# Fitting a nanobody to plastocyanin

Plastocyanin is a small copper protein best known for carrying electrons. The site in question spans strands and loops, with exposed leucine, methionine and phenylalanine side chains bordered by acidic residues.

The target sequence: MLRKSGLLALALAGHAAPLHAEEHYVLMMGAGYFPDVVYPVVGDTVRFVNSGDAAMMATATDGSWTTGSLPPEAVYILPVTEGLTQEYTNGLSLESDSFVSGVIDHANRAPIELENNQ

The starting binder, a 119-residue nanobody: QVQLQESGGGLVQAGGSLRLSCAASGYTFSNFMVGWYRQAPGKEREFVAAIKSSGRTYYADSVKGRFTISRDNAKNTVYLQMNSLKPEDTAVYYCAAVRVLDLEFYEYWGQGTQVTVSS

The predicted pose of the binder on its target:
Amino acid sequence: MLRKSGLLALALAGHAAPLHAEEHYVLMMGAGYFPDVVYPVVGDTVRFVNSGDAAMMATATDGSWTTGSLPPEAVYILPVTEGLTQEYTNGLSLESDSFVSGVIDHANRAPIELENNQ
Amino acid sequence: QVQLQESGGGLVQAGGSLRLSCAASGYTFSNFMVGWYRQAPGKEREFVAAIKSSGRTYYADSVKGRFTISRDNAKNTVYLQMNSLKPEDTAVYYCAAVRVLDLEFYEYWGQGTQVTVSS
Repeated sequence: MLRKSGLLALALAGHAAPLHAEEHYVLMMGAGYFPDVVYPVVGDTVRFVNSGDAAMMATATDGSWTTGSLPPEAVYILPVTEGLTQEYTNGLSLESDSFVSGVIDHANRAPIELENNQ
Repeated sequence: QVQLQESGGGLVQAGGSLRLSCAASGYTFSNFMVGWYRQAPGKEREFVAAIKSSGRTYYADSVKGRFTISRDNAKNTVYLQMNSLKPEDTAVYYCAAVRVLDLEFYEYWGQGTQVTVSS
């Protein structure tokens, strides 16, 4: 089954597909990823959108995947696969004042309680 | 300090409409990207819609064509018009405002407003 922005793929094949693929949005804003942690399951997608004013990337810490450099407003759709490297950065040195990172946590469940801990 | 207050939630029948408001105090919204997120019981908080200071909008695929985000900078308020509501839209809806200032990332969250869509 082909998986694109979710719902269209389900409609094309959907008469037999029991699970809804979910899309997890990450806004790239130069100085950060928003949200900086998402909790997909295998089969979901992560949609990276560069909402900032300069090119930015998200790249796995082991180099196994990357959005590449996304110009402003560009989109990258990352399928969540078994073994997908969870930690990613903007590709800058850890010692850079502009270093930012994020996590795609497909191994744990999202926190259930919401107590202003964002 | 930016403080965000959501309003407009409530109980509505499937197929109905609600308009949520997110009003800011302490700062003006004009330089912020503002978004709506929602969380249903037992699920993670998920993206719904966002609007940049420029007016450009973003929508999750699950709400495209049914929800419209807009902003009124004179009232320092962002709206989420929700039409053709479904039971799966039932959640607490949170407003969030984010900006970059001096290469630093700032984010603020409201306390949430409950939307319940009955079948």

Numbering runs sequentially along each chain and follows no antibody scheme. Every verdict on binding here comes from a prediction, with structures and outcomes alike computed rather than measured. Each candidate is built from the current lead and compared with it, beginning with the starting nanobody.

## The CDR loops and the hydrophobic patch

The first candidate changes Lys52 to Thr in CDR2 and Val100 to Met in CDR3. The lysine forms a salt bridge with target Glu73 and a hydrogen bond to the backbone of target Ser51, while the valine rests on target Ala31. The modelled interface deteriorates sharply. No reliable binding pose emerges, so either lost polar contacts or the longer methionine could be responsible.

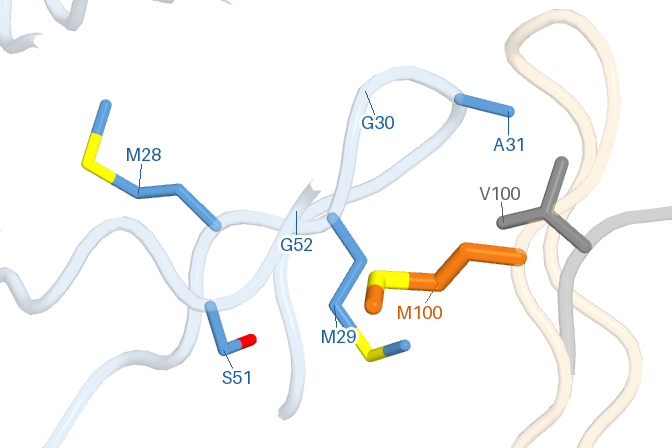
Val100 to Met, overlaid on the lead's pose, with the old side chain gray, the new one orange and target residues including Met29 and Ala31 blue. The close-ups each come from a single predicted structure, whose polar contacts are dashed; the discussion ignores those that don't recur across predictions.

Next come Met33 to Tyr in CDR1, with Leu103 to Ser and Tyr106 to Ser in CDR3. Met33 lies against target Leu27, Met29 and Ser51, Leu103 grazes target Ala31 and Ser98, and Tyr106 has no lasting contact. This candidate ranks far worse. Its placement is uncertain, and no single mutation can be blamed.

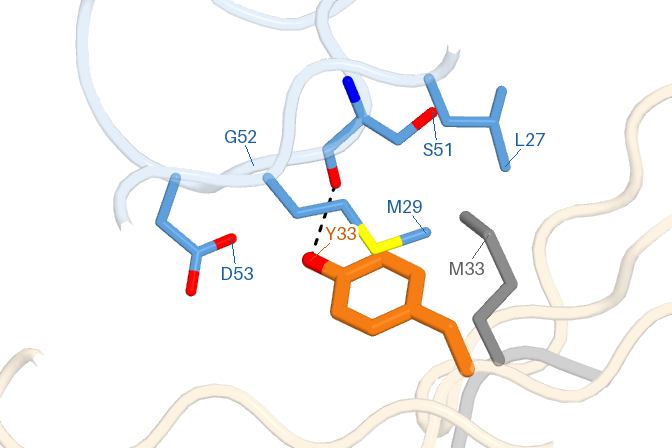
Met33 to Tyr beside target Leu27, Met29, Ser51 and Asp53.

Met33 to Tyr and Tyr106 to Ser are then combined with Arg56 to Lys, at a CDR2 position that forms a salt bridge with target Glu73. The set is computed to be unfavorable. Lysine preserves the charge, but without a dependable pose the contacts offer no explanation.

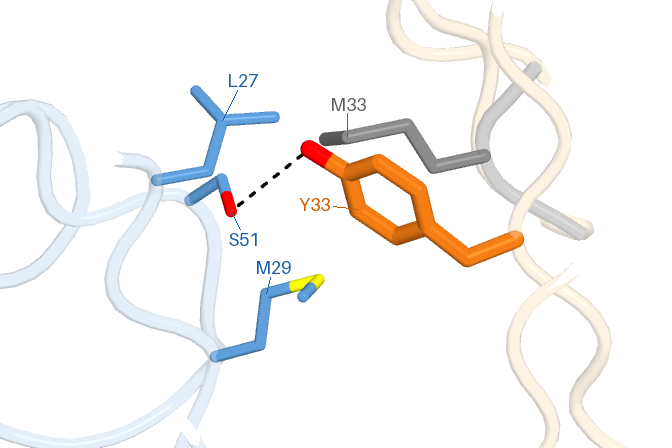
Met33 to Tyr with target Leu27, Met29 and Ser51.

Val98 to Lys alters a CDR3 residue nestled against target Met29 and Phe34. On its own, it is expected to hurt badly. The model cannot settle on a pose, possibly because this version of the loop leaves the new charge among nonpolar groups.

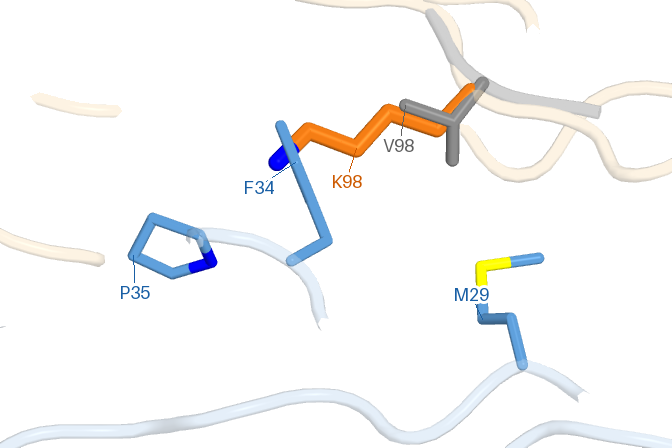
Val98 to Lys, overlaid on the lead's pose, near target Met29, Phe34 and Pro35.

Pairing Val98 to Lys with Arg56 to Lys changes both that hydrophobic contact and the partner of target Glu73. The pair ranks far worse and yields no trustworthy pose. The swap at 56 evidently does not compensate for lysine at 98.

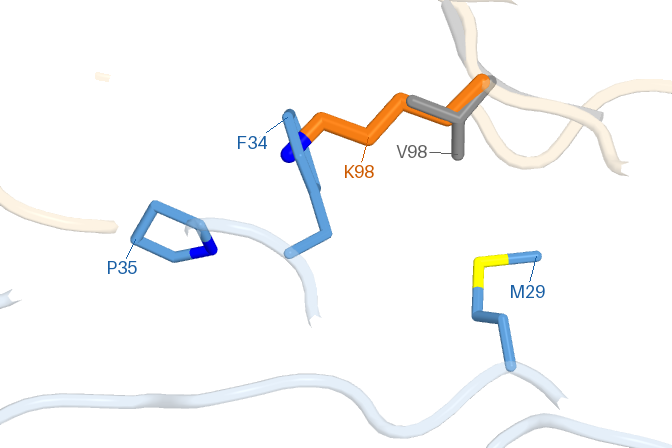
Val98 to Lys superimposed on the lead's pose, with target Met29, Phe34 and Pro35.

Met33 to Leu puts a branched side chain where methionine meets target Leu27, Met29 and Ser51. The ranking hardly moves, and the current lead stays. Leucine loses target Ser51 but keeps Leu27 and Met29, suggesting that hydrophobic packing is methionine's main contribution.

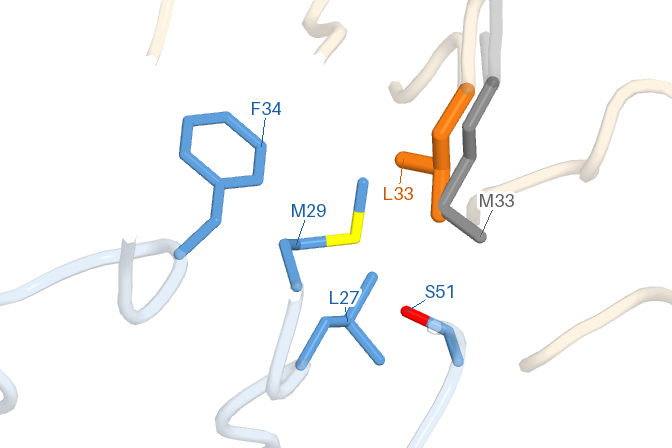
Met33 to Leu among target Leu27, Met29, Phe34 and Ser51.

Another candidate joins Met33 to Tyr, Arg56 to Lys and Leu103 to Ser, altering the packing around target Leu27, the bridge to target Glu73 and a glancing CDR3 contact. The modelled interface deteriorates greatly. With no credible pose to inspect, the cause remains open.

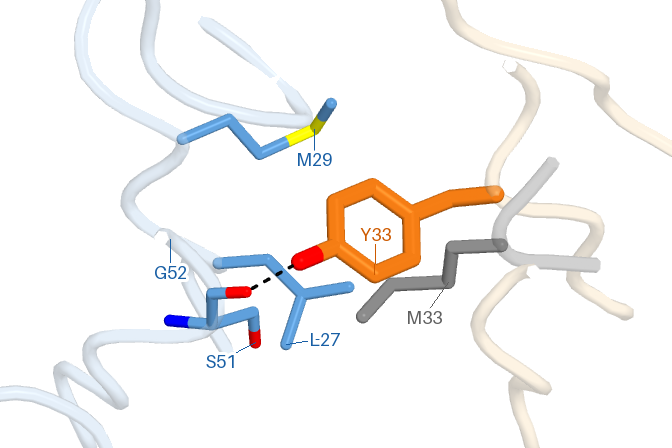
Met33 to Tyr next to target Leu27, Met29, Ser51 and Gly52.

Met33 to Tyr with Val98 to Thr changes residues that both lean on target Met29. This is computed to be strongly unfavorable, and the binder's position is unresolved. Threonine is about the size of valine but carries a hydroxyl, which may be costly here, though its effect cannot be separated from the tyrosine's.

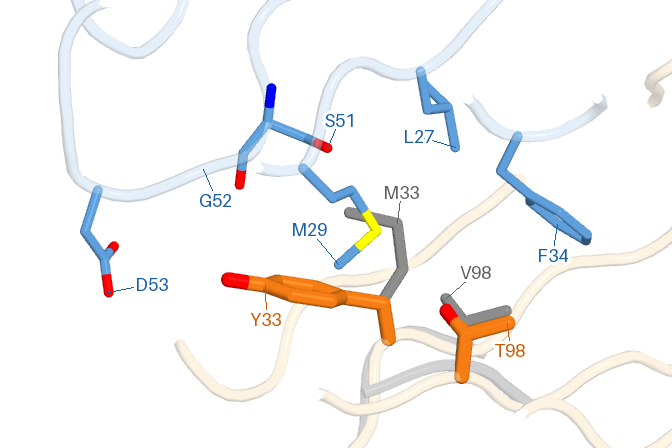
Met33 to Tyr and Val98 to Thr, overlaid on the lead's pose, near target Leu27, Met29, Phe34 and Ser51.

## Around target Phe34

Tyr58 to Phe in CDR2 arrives with Phe105 to Met and Glu107 to Gly in CDR3. Tyr58 touches target Val49 and Ser51 and hydrogen bonds to Glu73. Phe105 covers target Met29, Ala31, Gly32 and Phe34, and Glu107 also meets that phenylalanine. Together the mutations are expected to hurt severely. No clear pose results, plausibly because a hydroxyl, an aromatic ring and a whole side chain disappear at once.

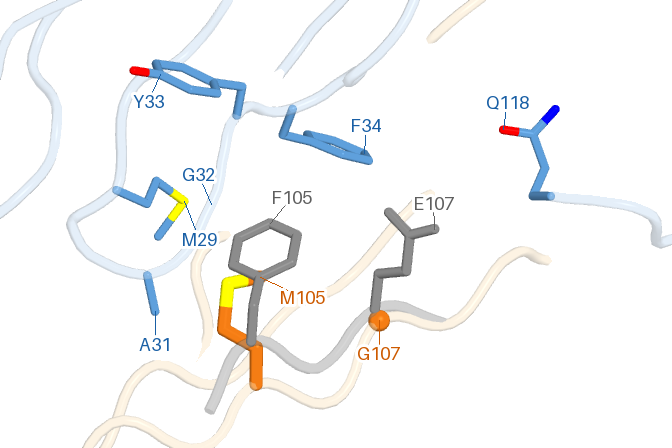
Phe105 to Met and Glu107 to Gly, overlaid on the lead's pose, by target Met29, Ala31 and Phe34.

Val98 to Asp and Glu107 to Asp both replace residues lying against target Phe34. The candidate ranks far worse and cannot be placed reliably. One possible reason is that short, charged side chains make poor cover for an aromatic ring, especially on an already acidic target.

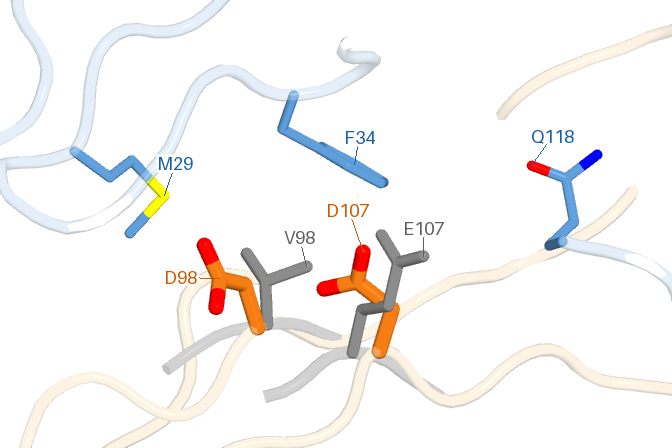
Val98 to Asp and Glu107 to Asp, overlaid on the lead's pose, with target Met29, Phe34 and Gln118.

Val98 to Lys now comes with Val100 to Ser and Tyr106 to Ser. The valines contact target Met29, Phe34 and Ala31 between them, while the tyrosine has no steady partner. The modelled interface improves greatly, and this becomes the current lead.

The pose shifts. Lys98 lies along target Met29, Tyr33 and Phe34, hydrogen bonds to the backbone of that tyrosine and forms a salt bridge with target Asp36. Ser100 only brushes target Met29, and Ser106 has no stable contact. Binder Met33 gains target Phe34, binder Tyr37 and Glu107 gain target Pro35, and binder Phe105 leaves target Met29, Gly32 and Phe34.

Lysine's hydrocarbon stem can pack while its charged tip reaches an acid. Since it ranks far worse alone, one or both serines probably allow the loop to adopt this arrangement.

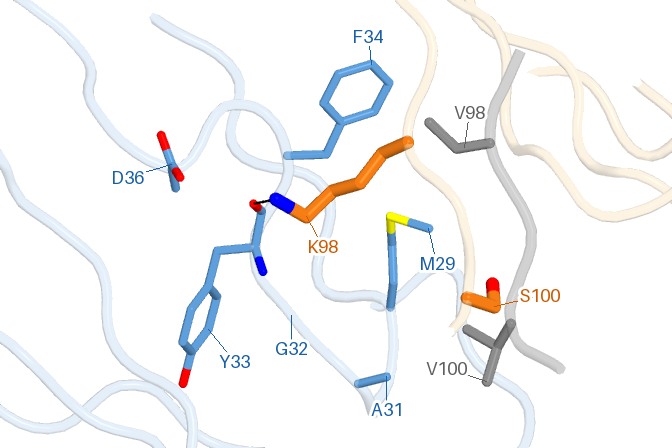
Val98 to Lys and Val100 to Ser with target Met29, Tyr33, Phe34 and Asp36.

## Around target Ser51 and Glu73

On this background, Lys52 to Thr is paired with Arg56 to Lys. Lys52 now touches target Ser51, hydrogen bonds to its backbone and pairs with target Asp53, while Arg56 pairs with target Glu73. The combination is computed to be favorable, and both mutations enter the current lead.

Thr52 scarcely reaches target Ser51, but Lys56 takes over the backbone hydrogen bond and keeps the bridge to Glu73. One lysine may be enough here, although neither mutation is isolated on this lead. The framework changes do not explain the gain: binder Glu44 loses its salt bridge to target Arg109, and binder Glu46 approaches the like-charged target Glu22.

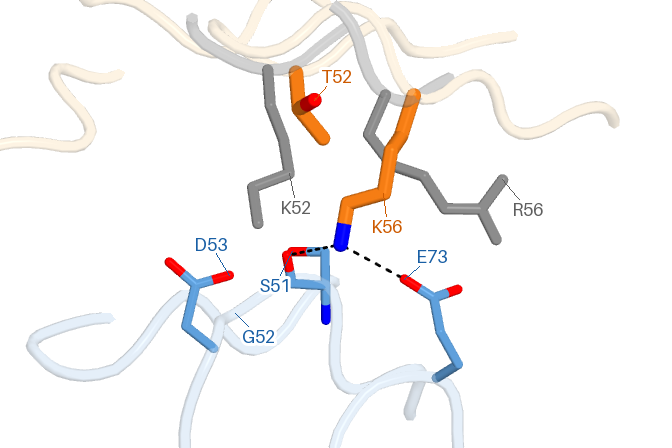
Arg56 to Lys and Lys52 to Thr beside target Ser51, Asp53 and Glu73.

The next candidate carries Met33 to Val, Thr52 to Lys and Glu107 to Ser. Met33 sits on target Leu27, Met29 and Phe34, and Thr52 skims target Ser51. Glu107 contacts target Phe34, Pro35 and Asp36, hydrogen bonding to the aspartate's backbone despite their shared charge. The modelled interface deteriorates steeply, leaving no convincing pose. Shorter side chains at 33 and 107 may give up too much contact.

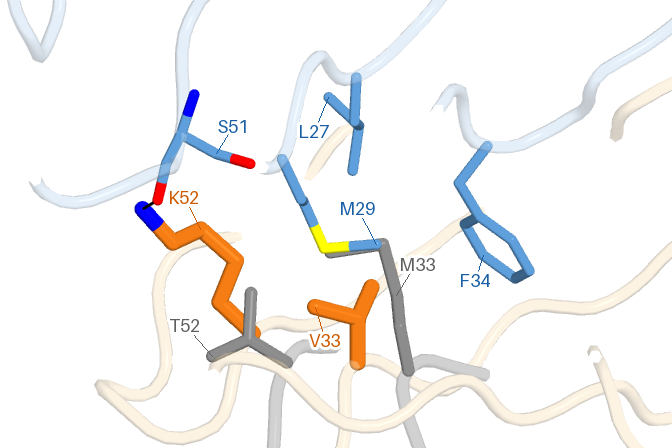
Met33 to Val and Thr52 to Lys near target Leu27, Met29, Phe34 and Ser51.

Lys56 to Leu replaces the side chain linking the target's Ser51 backbone and Glu73. It is expected to hurt a great deal. Leucine makes only faint contact with that glutamate and can form neither polar interaction, which suggests that this position needs a positively charged hydrogen bond donor.

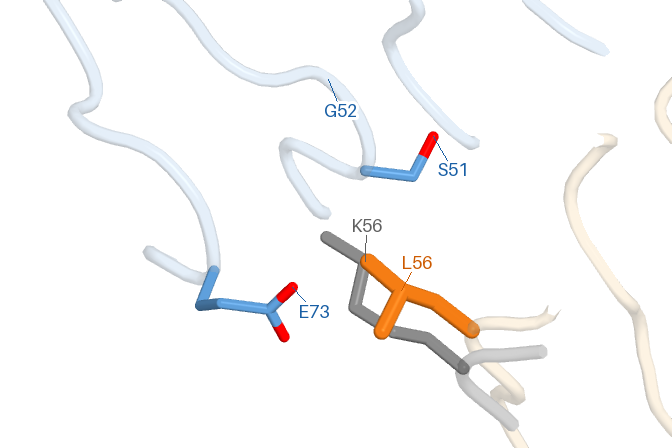
Lys56 to Leu with target Ser51, Gly52 and Glu73.

## CDR1 and the flanks of CDR3

Met33 to Leu is combined with Ala97 to Lys in CDR3. The methionine covers target Leu27, Met29 and Phe34, whereas the alanine just grazes Phe34. The result ranks far worse, with no well-defined pose. Leucine's neutral showing on the starting design makes the bulky, charged lysine the likelier cause, though the background differs.

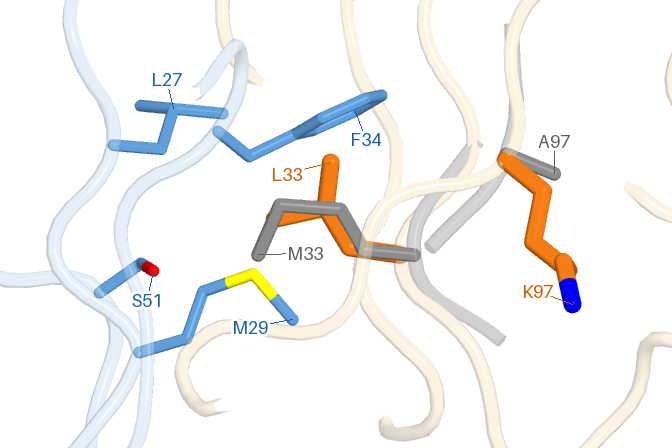
Met33 to Leu and Ala97 to Lys, overlaid on the lead's pose, near target Leu27, Met29 and Phe34.

Met33 to Ile alone changes the same contact with target Leu27, Met29 and Phe34. It is computed to be roughly neutral and is not carried forward. Isoleucine keeps those partners, apparently supplying equivalent hydrophobic packing.

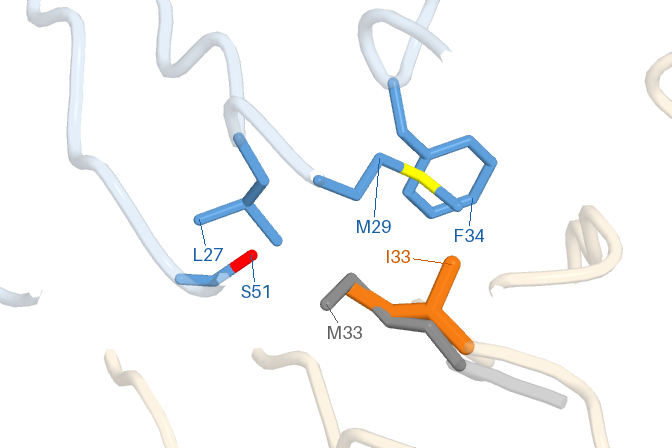
Met33 to Ile among target Leu27, Met29, Phe34 and Ser51.

Met33 to Tyr, by itself, puts an aromatic ring where methionine meets that patch. The modelled interface improves, making this the current lead. Binder Tyr33 retains target Leu27, Met29 and Phe34 and also reaches Ser51, hydrogen bonding to its side chain and backbone. The ring seems to preserve the packing while the hydroxyl adds a polar anchor. The earlier candidates with this tyrosine all carry other mutations on the starting design, so either those companions or the background could explain their losses.

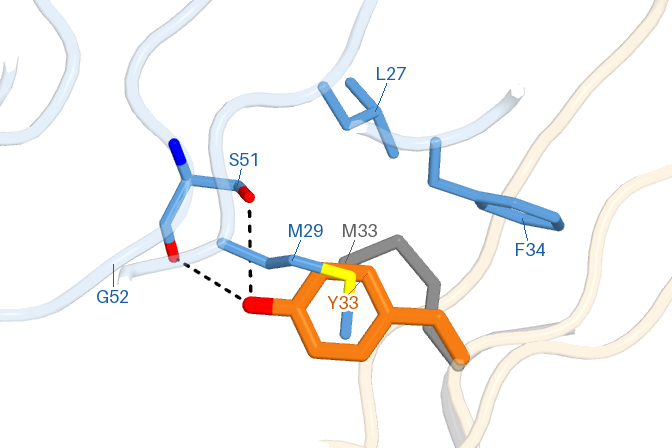
Met33 to Tyr with target Leu27, Met29, Phe34 and Ser51.

Glu104 to Lys reverses the charge of a CDR3 residue with no persistent target contact. The ranking is essentially unchanged, so the current lead keeps glutamate. Lys104 finds no steady partner either, which probably explains the indifference, although binder Lys56 loses a salt bridge to target Asp53 and binder Lys98 loses its packing against target Tyr33.

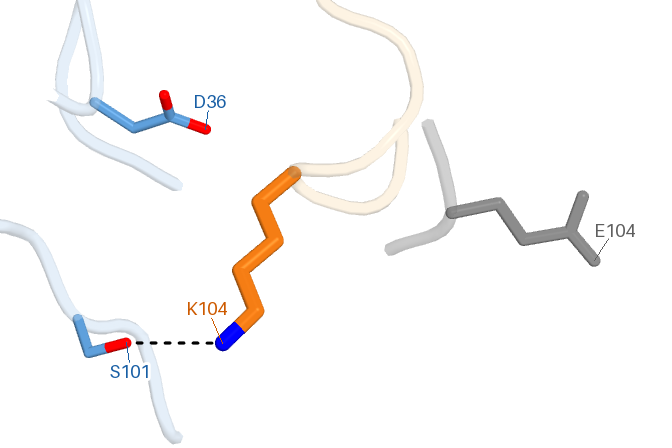
Glu104 to Lys, with the earlier binder overlaid on the new pose, near target Asp36 and Ser101.

## The interface as a whole

The best design carries Met33 to Tyr, Lys52 to Thr, Arg56 to Lys, Val98 to Lys, Val100 to Ser and Tyr106 to Ser. It ranks far better than the start, and its interface is predicted with confidence.

Its sequence: QVQLQESGGGLVQAGGSLRLSCAASGYTFSNFYVGWYRQAPGKEREFVAAITSSGKTYYADSVKGRFTISRDNAKNTVYLQMNSLKPEDTAVYYCAAKRSLDLEFSEYWGQGTQVTVSS

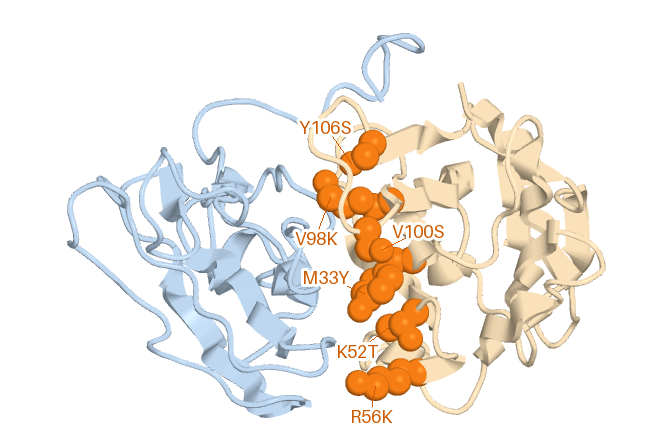
The whole final complex, with the target pale blue, the binder pale orange and side chains that differ from the start as orange spheres.

The predictions favor side chains that cover the target's Leu27, Met29 and Phe34 while reaching polar groups at the rim. At binder position 33, methionine, leucine and isoleucine are comparable where tested singly, and tyrosine does better than methionine once CDR2 and CDR3 have changed. At 98, lysine reaching target Asp36 is favored, but only in the company of serines at 100 and 106. Position 56 calls for a positive donor facing target Glu73 and Ser51, with the best result coming from lysine alongside threonine at 52.

Several unchanged binder residues complete the modelled interface: Tyr58 against target Val49 and Glu73, Glu107 along target Phe34 to Asp36, and the framework aromatics Tyr37 and Phe47 on target Pro35 and Tyr25.

The predictions argue against leucine at binder position 56 and against lysine at 98 in an otherwise unchanged CDR3. More tentatively, because the evidence comes from combinations, they disfavor valine at 33, lysine at 97, aspartate or threonine at 98, and shorter side chains at 107.